The target is a DUF6968 family protein from Burkholderiales.

Target sequence: MPRTALRRIIAKRTYDLAAESGTGSRPVTLAISEPQREPGSGSYRCFYRIAGLQYPVLRYAAGADAVQALLLATVNAASLLYTSDEWKQGRLTQHGSRNLDLPAISRVFGEAVPDKTLELVV

Starting binder: SAIERSNEYQKRFEKALERLGKKKGVTADQVIDKIVLKPNGALIYQAIQLKALFNGDKISDEELEKLLEKQFDKK

Backbone model:
Amino acid sequence: MPRTALRRIIAKRTYDLAAESGTGSRPVTLAISEPQREPGSGSYRCFYRIAGLQYPVLRYAAGADAVQALLLATVNAASLLYTSDEWKQGRLTQHGSRNLDLPAISRVFGEAVPDKTLELVV
Amino acid sequence: SAIERSNEYQKRFEKALERLGKKKGVTADQVIDKIVLKPNGALIYQAIQLKALFNGDKISDEELEKLLEKQFDKK
């Protein structure tokens, strides 16, 4: 079955990526698509795209409803950005800050993982 | 390169879903449904996916498929 890339973008944000040389920067965009139920499926997919890094990202989160899929997509995007080489090198920022203003990963695991112990994921 | 490895591991994860689907006589999307629609299923599915994406060099294809199958068979 062919996978749906990005459908309708419902949210978009731009980050700054400093060049490794230290001169100049370029945009990195996060685009989140409308959560939709997959044809022939009982679950939802929320696709998101990250462009401007060395390699493009097009992924989805799955959820039992649109809200869950959307929330998990934002958490997944945060996980990818915060574990990227660009962020670890200090080159990926939002308005000069390494805080990318995305949900904490602790919500991915729910009650099984105390919030304080998840700070190590970042 | 971490993003590049995660893209490769995402393909590996998708193939594990397909293999489990063939084993169970269903499509990969139906495997996802069976896992995601159970209590806490979407969170567990996401945790397995993230483990495959960020620690893919520390989990074998067999271990990954077993994790998925355990959740597929869960009551």

Every structure and every effect on binding here comes from computation, not experiment.

## Trial 1: E14D/D29V

We begin with two binder acids. E14 forms a salt bridge with target R3, while D29 pairs with target R45 but sits near the like-charged E38. With E14D/D29V, predicted binding is essentially unchanged, so the starting design remains the parent, the best design so far. Both salt bridges disappear, a cost perhaps offset by less repulsion from E38.

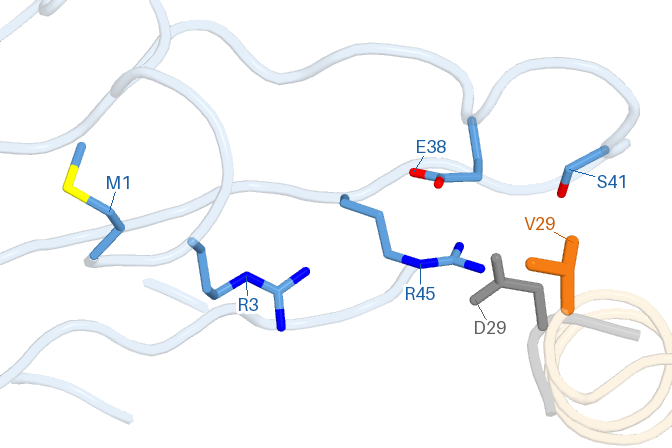
D29V, with the old side chain gray, the new one orange, and target M1, R3, E38, S41 and R45 blue. Only one of the repeated predictions is pictured each time, with dashes for its possible hydrogen bonds; the text follows the consensus of the predictions, so the two can differ.

## Trial 2: Q46S/A52Q

Binder Q46, in helix 3, lies against target L72 and N76 and hydrogen-bonds to both; loop residue A52 has no lasting contact. The pair is predicted to boost binding greatly and becomes the parent. S46 keeps a bond to N76, Q52 finds no regular partner, and binder Y45 and Q49 gain contacts with target Y60. A smaller residue may let helix 3 settle differently, but we cannot credit either substitution alone.

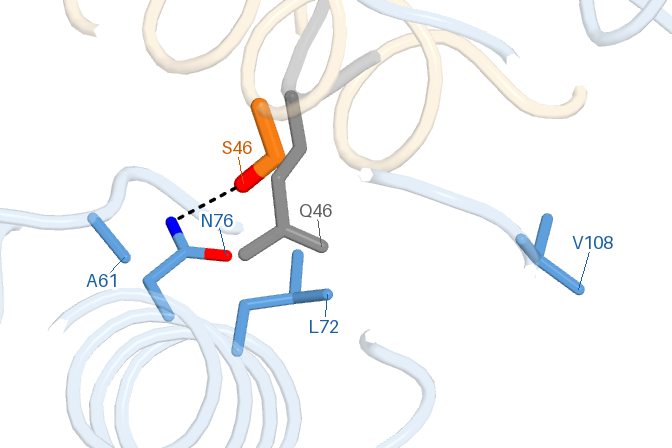
Q46S beside target A61, L72, N76 and V108.

## Trial 3: E14D/L67N

In this parent, binder E14 touches target M1 and hydrogen-bonds to Y60, while L67, in binder helix 4, has no consistent partner. Predicted binding stays about level, and we keep the parent. Neither new residue engages the target, so E14's contacts may be dispensable.

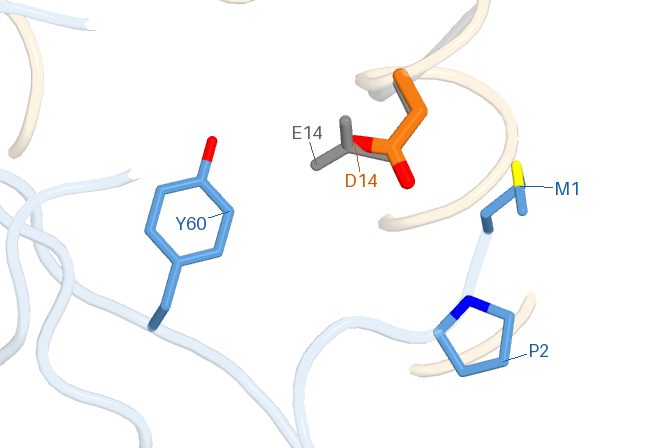
E14D with target M1, P2 and Y60.

## Trial 4: S46T

Binder S46 hydrogen-bonds to target N76, and threonine adds a methyl group beside the hydroxyl. There is no clear predicted gain or loss, so serine stays. T46 only grazes target L72 and N76, and binder L50 loses contact with N76, suggesting that these N76 contacts contribute little.

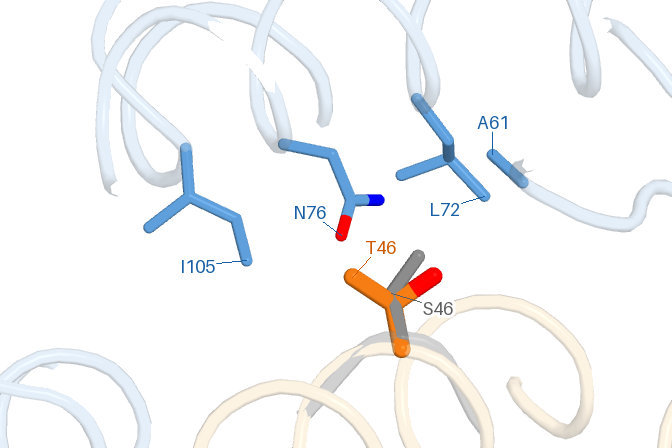
S46T among target A61, L72, N76 and I105.

## Trial 5: E14D

Now binder E14, which contacts target M1 and Y60 from helix 1, is shortened on its own. Predicted binding is stronger, and we carry E14D forward. D14 still touches M1 but gives up the Y60 bond, while binder Q10 trades a bond to target R59 for contact with Y60. These changes do not readily explain the gain. Trial 3 had the same parent, so L67N may have masked the benefit there.

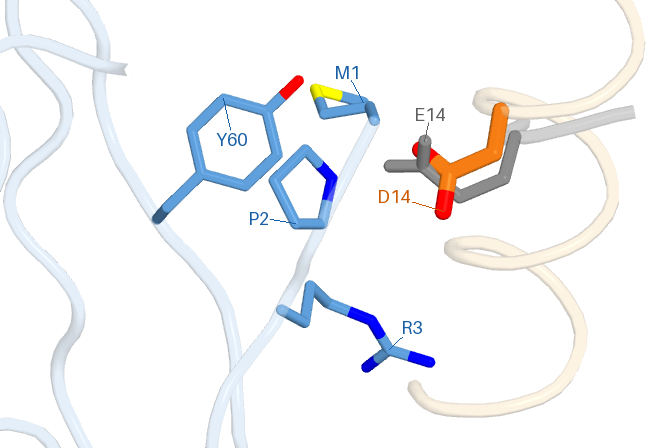
E14D near target M1, P2, R3 and Y60.

## Trial 6: K51P

Binder K51 sits in the loop after helix 3, with no persistent hold on the target. Proline here is predicted to stabilize the complex and joins the parent. P51 merely brushes target R59, but binder S1 and E4 gain contacts with target Y55, and binder I3 with target L80. Proline restricts the backbone, so it may help by shaping the loop and adjusting how the binder sits.

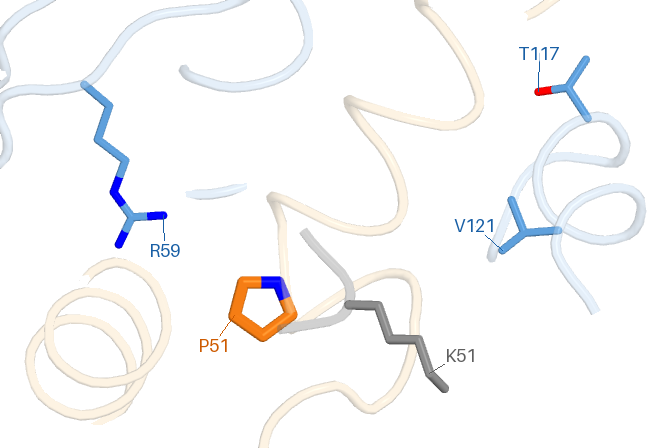
K51P with target R59, T117 and V121.

## Trial 7: F54Y

In the same binder loop, F54 currently makes no reliable target contact. Adding a hydroxyl leaves predicted binding about the same, and phenylalanine stays. Tyrosine finds no partner either, which probably explains the indifference.

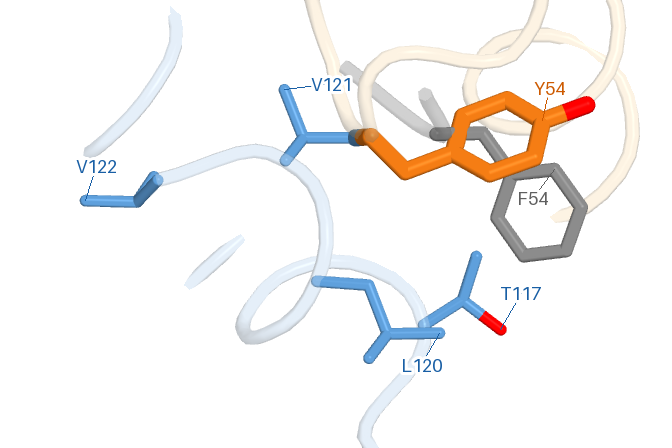
F54Y near target T117, L120, V121 and V122.

## Trial 8: L37F/Q49V

Binder L37, in helix 2, rests against target G42 and A64, while binder Q49, in helix 3, hydrogen-bonds to the backbone of target Y60. The result is a large predicted loss, and both substitutions are dropped. F37 keeps leucine's contacts and adds target S43; V49 only skims target R59. Valine's side chain cannot hydrogen-bond, and phenylalanine may crowd the target loop, so either could be responsible.

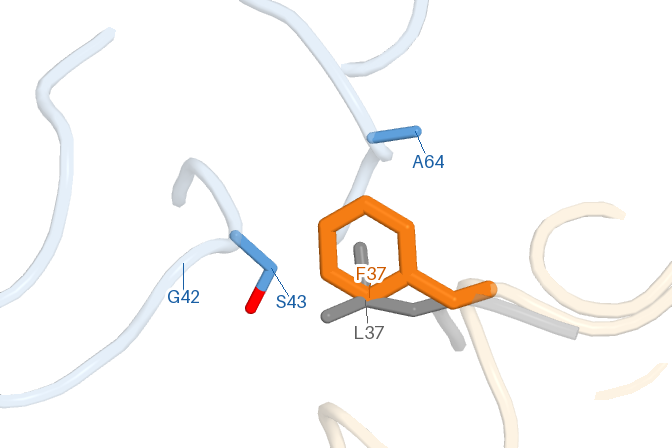
L37F against target G42, S43 and A64.

## Trial 9: L17Q/I32M

Binder L17, in helix 1, lightly touches target Y60, and binder I32, in helix 2, leans on target R45. Predicted binding is reduced, so the parent stands. Q17 remains marginal and M32 adds contact with target A62, but binder D33 and Q49 lose their bonds to the backbones of target S43 and Y60. Extra packing may not repay those bonds, though the two substitutions remain confounded.

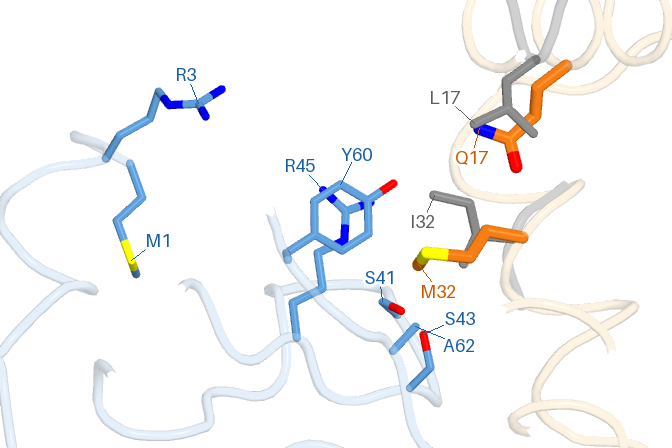
L17Q/I32M with target residues including S43, R45, Y60 and A62.

## Trial 10: K11E

Here we reverse a charge in binder helix 1, where K11 has no regular target partner. Predicted binding is effectively unchanged, and lysine is retained. E11 is equally unengaged, so the target probably feels little of this charge.

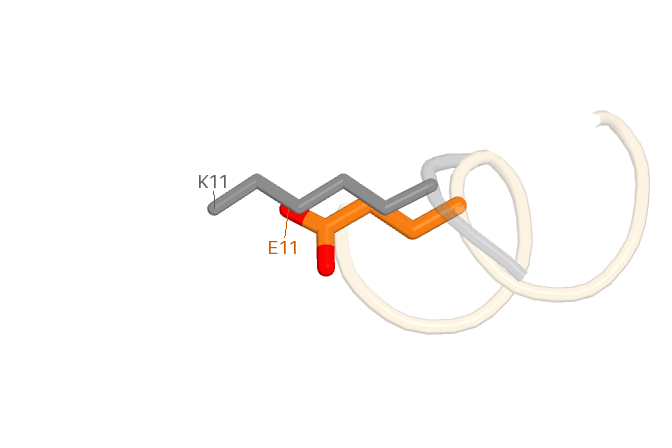
K11E, with no target residue near enough to draw.

## Trial 11: K34E

The same reversal comes to binder helix 2, where K34 also lacks a target partner. The prediction is neutral, and the parent stays. Although binder L37 gains contact with target S43 and binder L53 loses target I105, E34 itself appears to lie outside the interface.

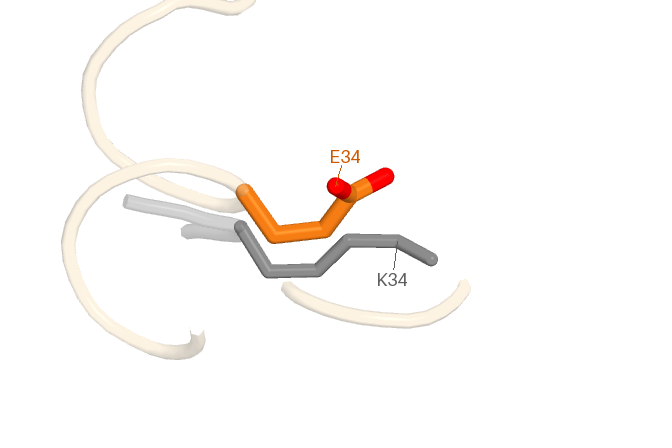
K34E, with no target residue within drawing range.

## Trial 12: Q10F/E62D

Binder Q10, in helix 1, now just grazes target R59, and E62, in binder helix 4, holds no contact. Predicted binding hardly moves, and neither substitution is kept. F10 lies against target R59 and Y60, D62 stays unengaged, and the backbone of binder A2 bonds to target D85. Notice that added contacts need not bring a predicted gain.

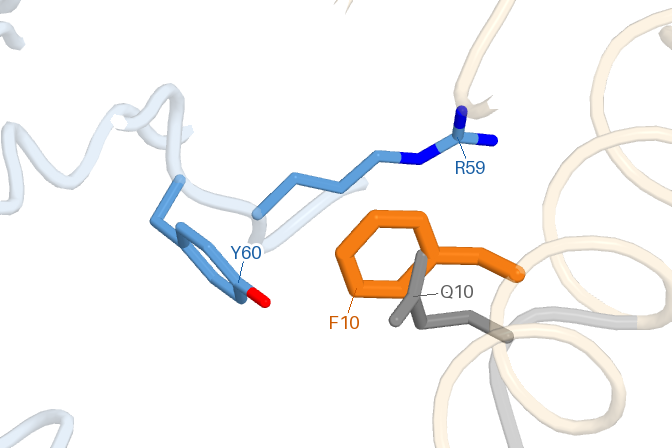
Q10F beside target R59 and Y60.

## Trial 13: S6Q/Q10F

Binder S6 hydrogen-bonds to target R59 through both backbone and side chain, while Q10, a helical turn away, brushes the same arginine. Predicted binding is improved, and the pair enters the parent. Q6 and F10 both meet target L80, F10 also lies against R59, and binder D14 forms a salt bridge with R59. Given trial 12, Q6 may help the ring reach a more hydrophobic site, but S6Q is never tested alone.

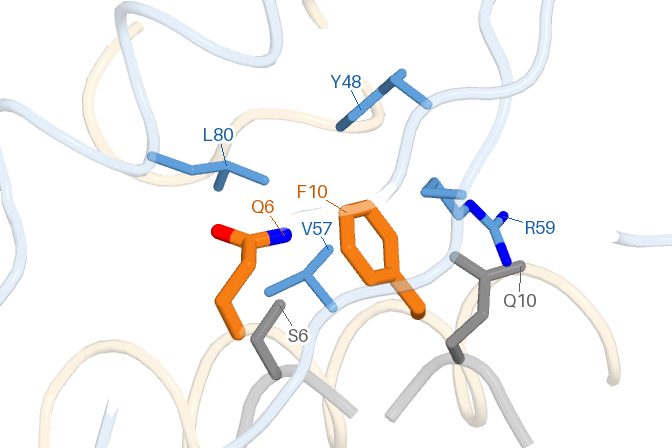
S6Q/Q10F with target Y48, V57, R59 and L80.

## Trial 14: L37Q/Q71Y

Binder L37 covers target G42, S43 and A64, whereas Q71, in binder helix 4, has no stable contact. Predicted binding is much the same, so we keep neither substitution. Q37 touches its site only lightly, and Y71 skims target P114 and D115. Binder D33 gains a salt bridge with target R45 while losing some loop contacts, so the changes may balance.

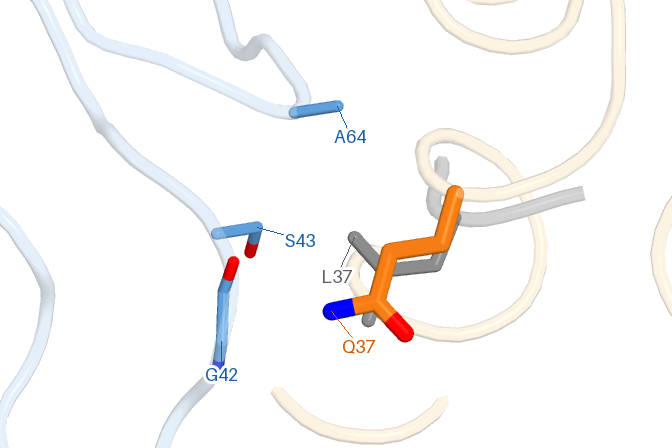
L37Q next to target G42, S43 and A64.

## Trial 15: E63D

Binder E63, also in helix 4, has no lasting target partner. Shortening it is predicted neither to boost nor to diminish binding, and glutamate stays. D63 keeps the charge and makes no new contact, consistent with that result.

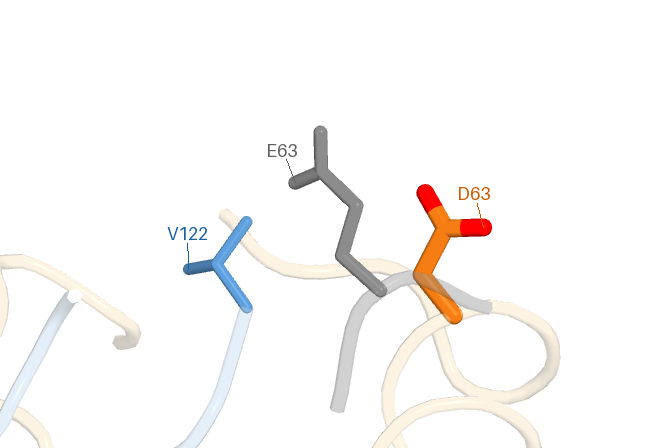
E63D near target V122.

## Trial 16: S1Q

At the binder's N-terminus, S1 rests against target Y55. Glutamine leaves predicted binding roughly unchanged and is not adopted. Q1 keeps that contact and hydrogen-bonds to target Q54, but a bond at a chain end may offer little advantage over bonding to water.

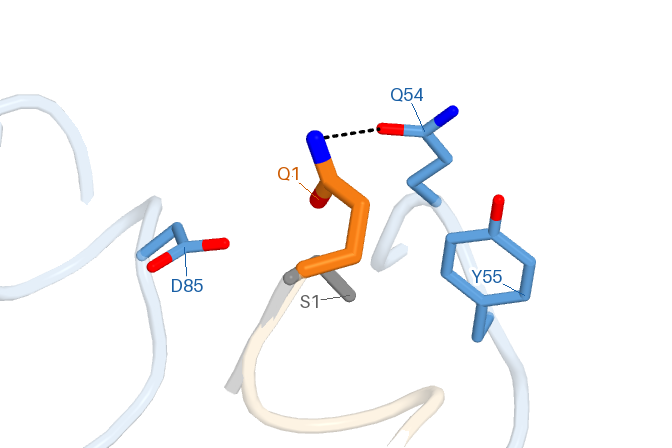
S1Q with target Q54, Y55 and D85.

## Trial 17: Q52F

By now, binder loop residue Q52 hydrogen-bonds to target S79 and lies against target T83. Phenylalanine is predicted to destabilize the complex severely, so glutamine stays. F52 holds no contact, the binder shifts position, and binder F10 loses target L80 while binder F54 takes up T83. The site seems to favor a polar group over a bulky ring that cannot replace the bond to S79.

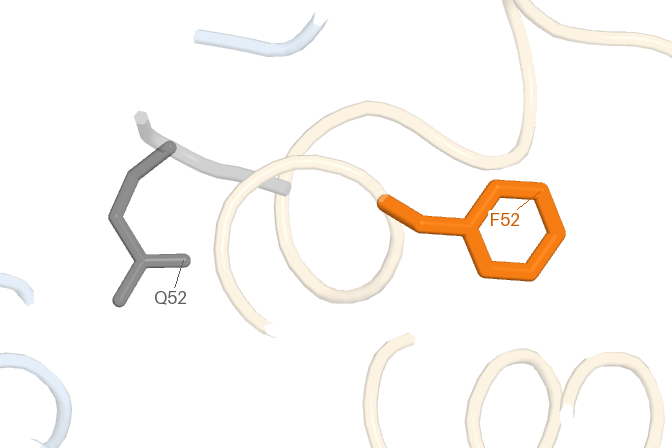
Q52F, with the old binder overlaid on the new pose and no target residue close enough to draw.

## What the target wants

The best design carries S6Q/Q10F/E14D/Q46S/K51P/A52Q. Its predicted binding is far stronger than the starting binder's, and its interface is modelled with confidence.

Best binder: SAIERQNEYFKRFDKALERLGKKKGVTADQVIDKIVLKPNGALIYSAIQLPQLFNGDKISDEELEKLLEKQFDKK

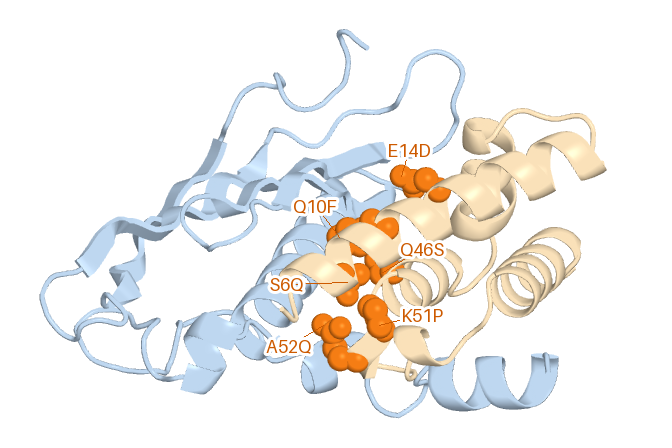
The whole final complex, with the target pale blue, the binder pale orange and the substituted side chains as orange spheres.

Along binder helix 1, the predictions favor Q6 and an aromatic F10 together against target L80, plus a short acid at 14, which ends up paired with target R59. Hydrophobic binder I3, never varied, sits among target L53, Y55, V57 and L80.

In helix 2, the modelled interface uses binder D33 to hydrogen-bond to the target's S41 to S43 loop, with aliphatic binder I32, V36 and L37 alongside. Farther on, binder Y45 meets target Y60, and binder L43, S46, A47, L50 and L53 gather around target F109. The predictions favor a small hydroxyl residue at binder position 46, proline at 51, and hydrogen-bonding glutamines at 52 and probably 49, which finally reach target S79 and R59 respectively.

They argue against phenylalanine at 52 and against L37F/Q49V and L17Q/I32M, all of which cost interface hydrogen bonds. Charge reversals at binder positions 11 and 34, and an extra hydrogen bond at the N-terminus, offer no predicted gain.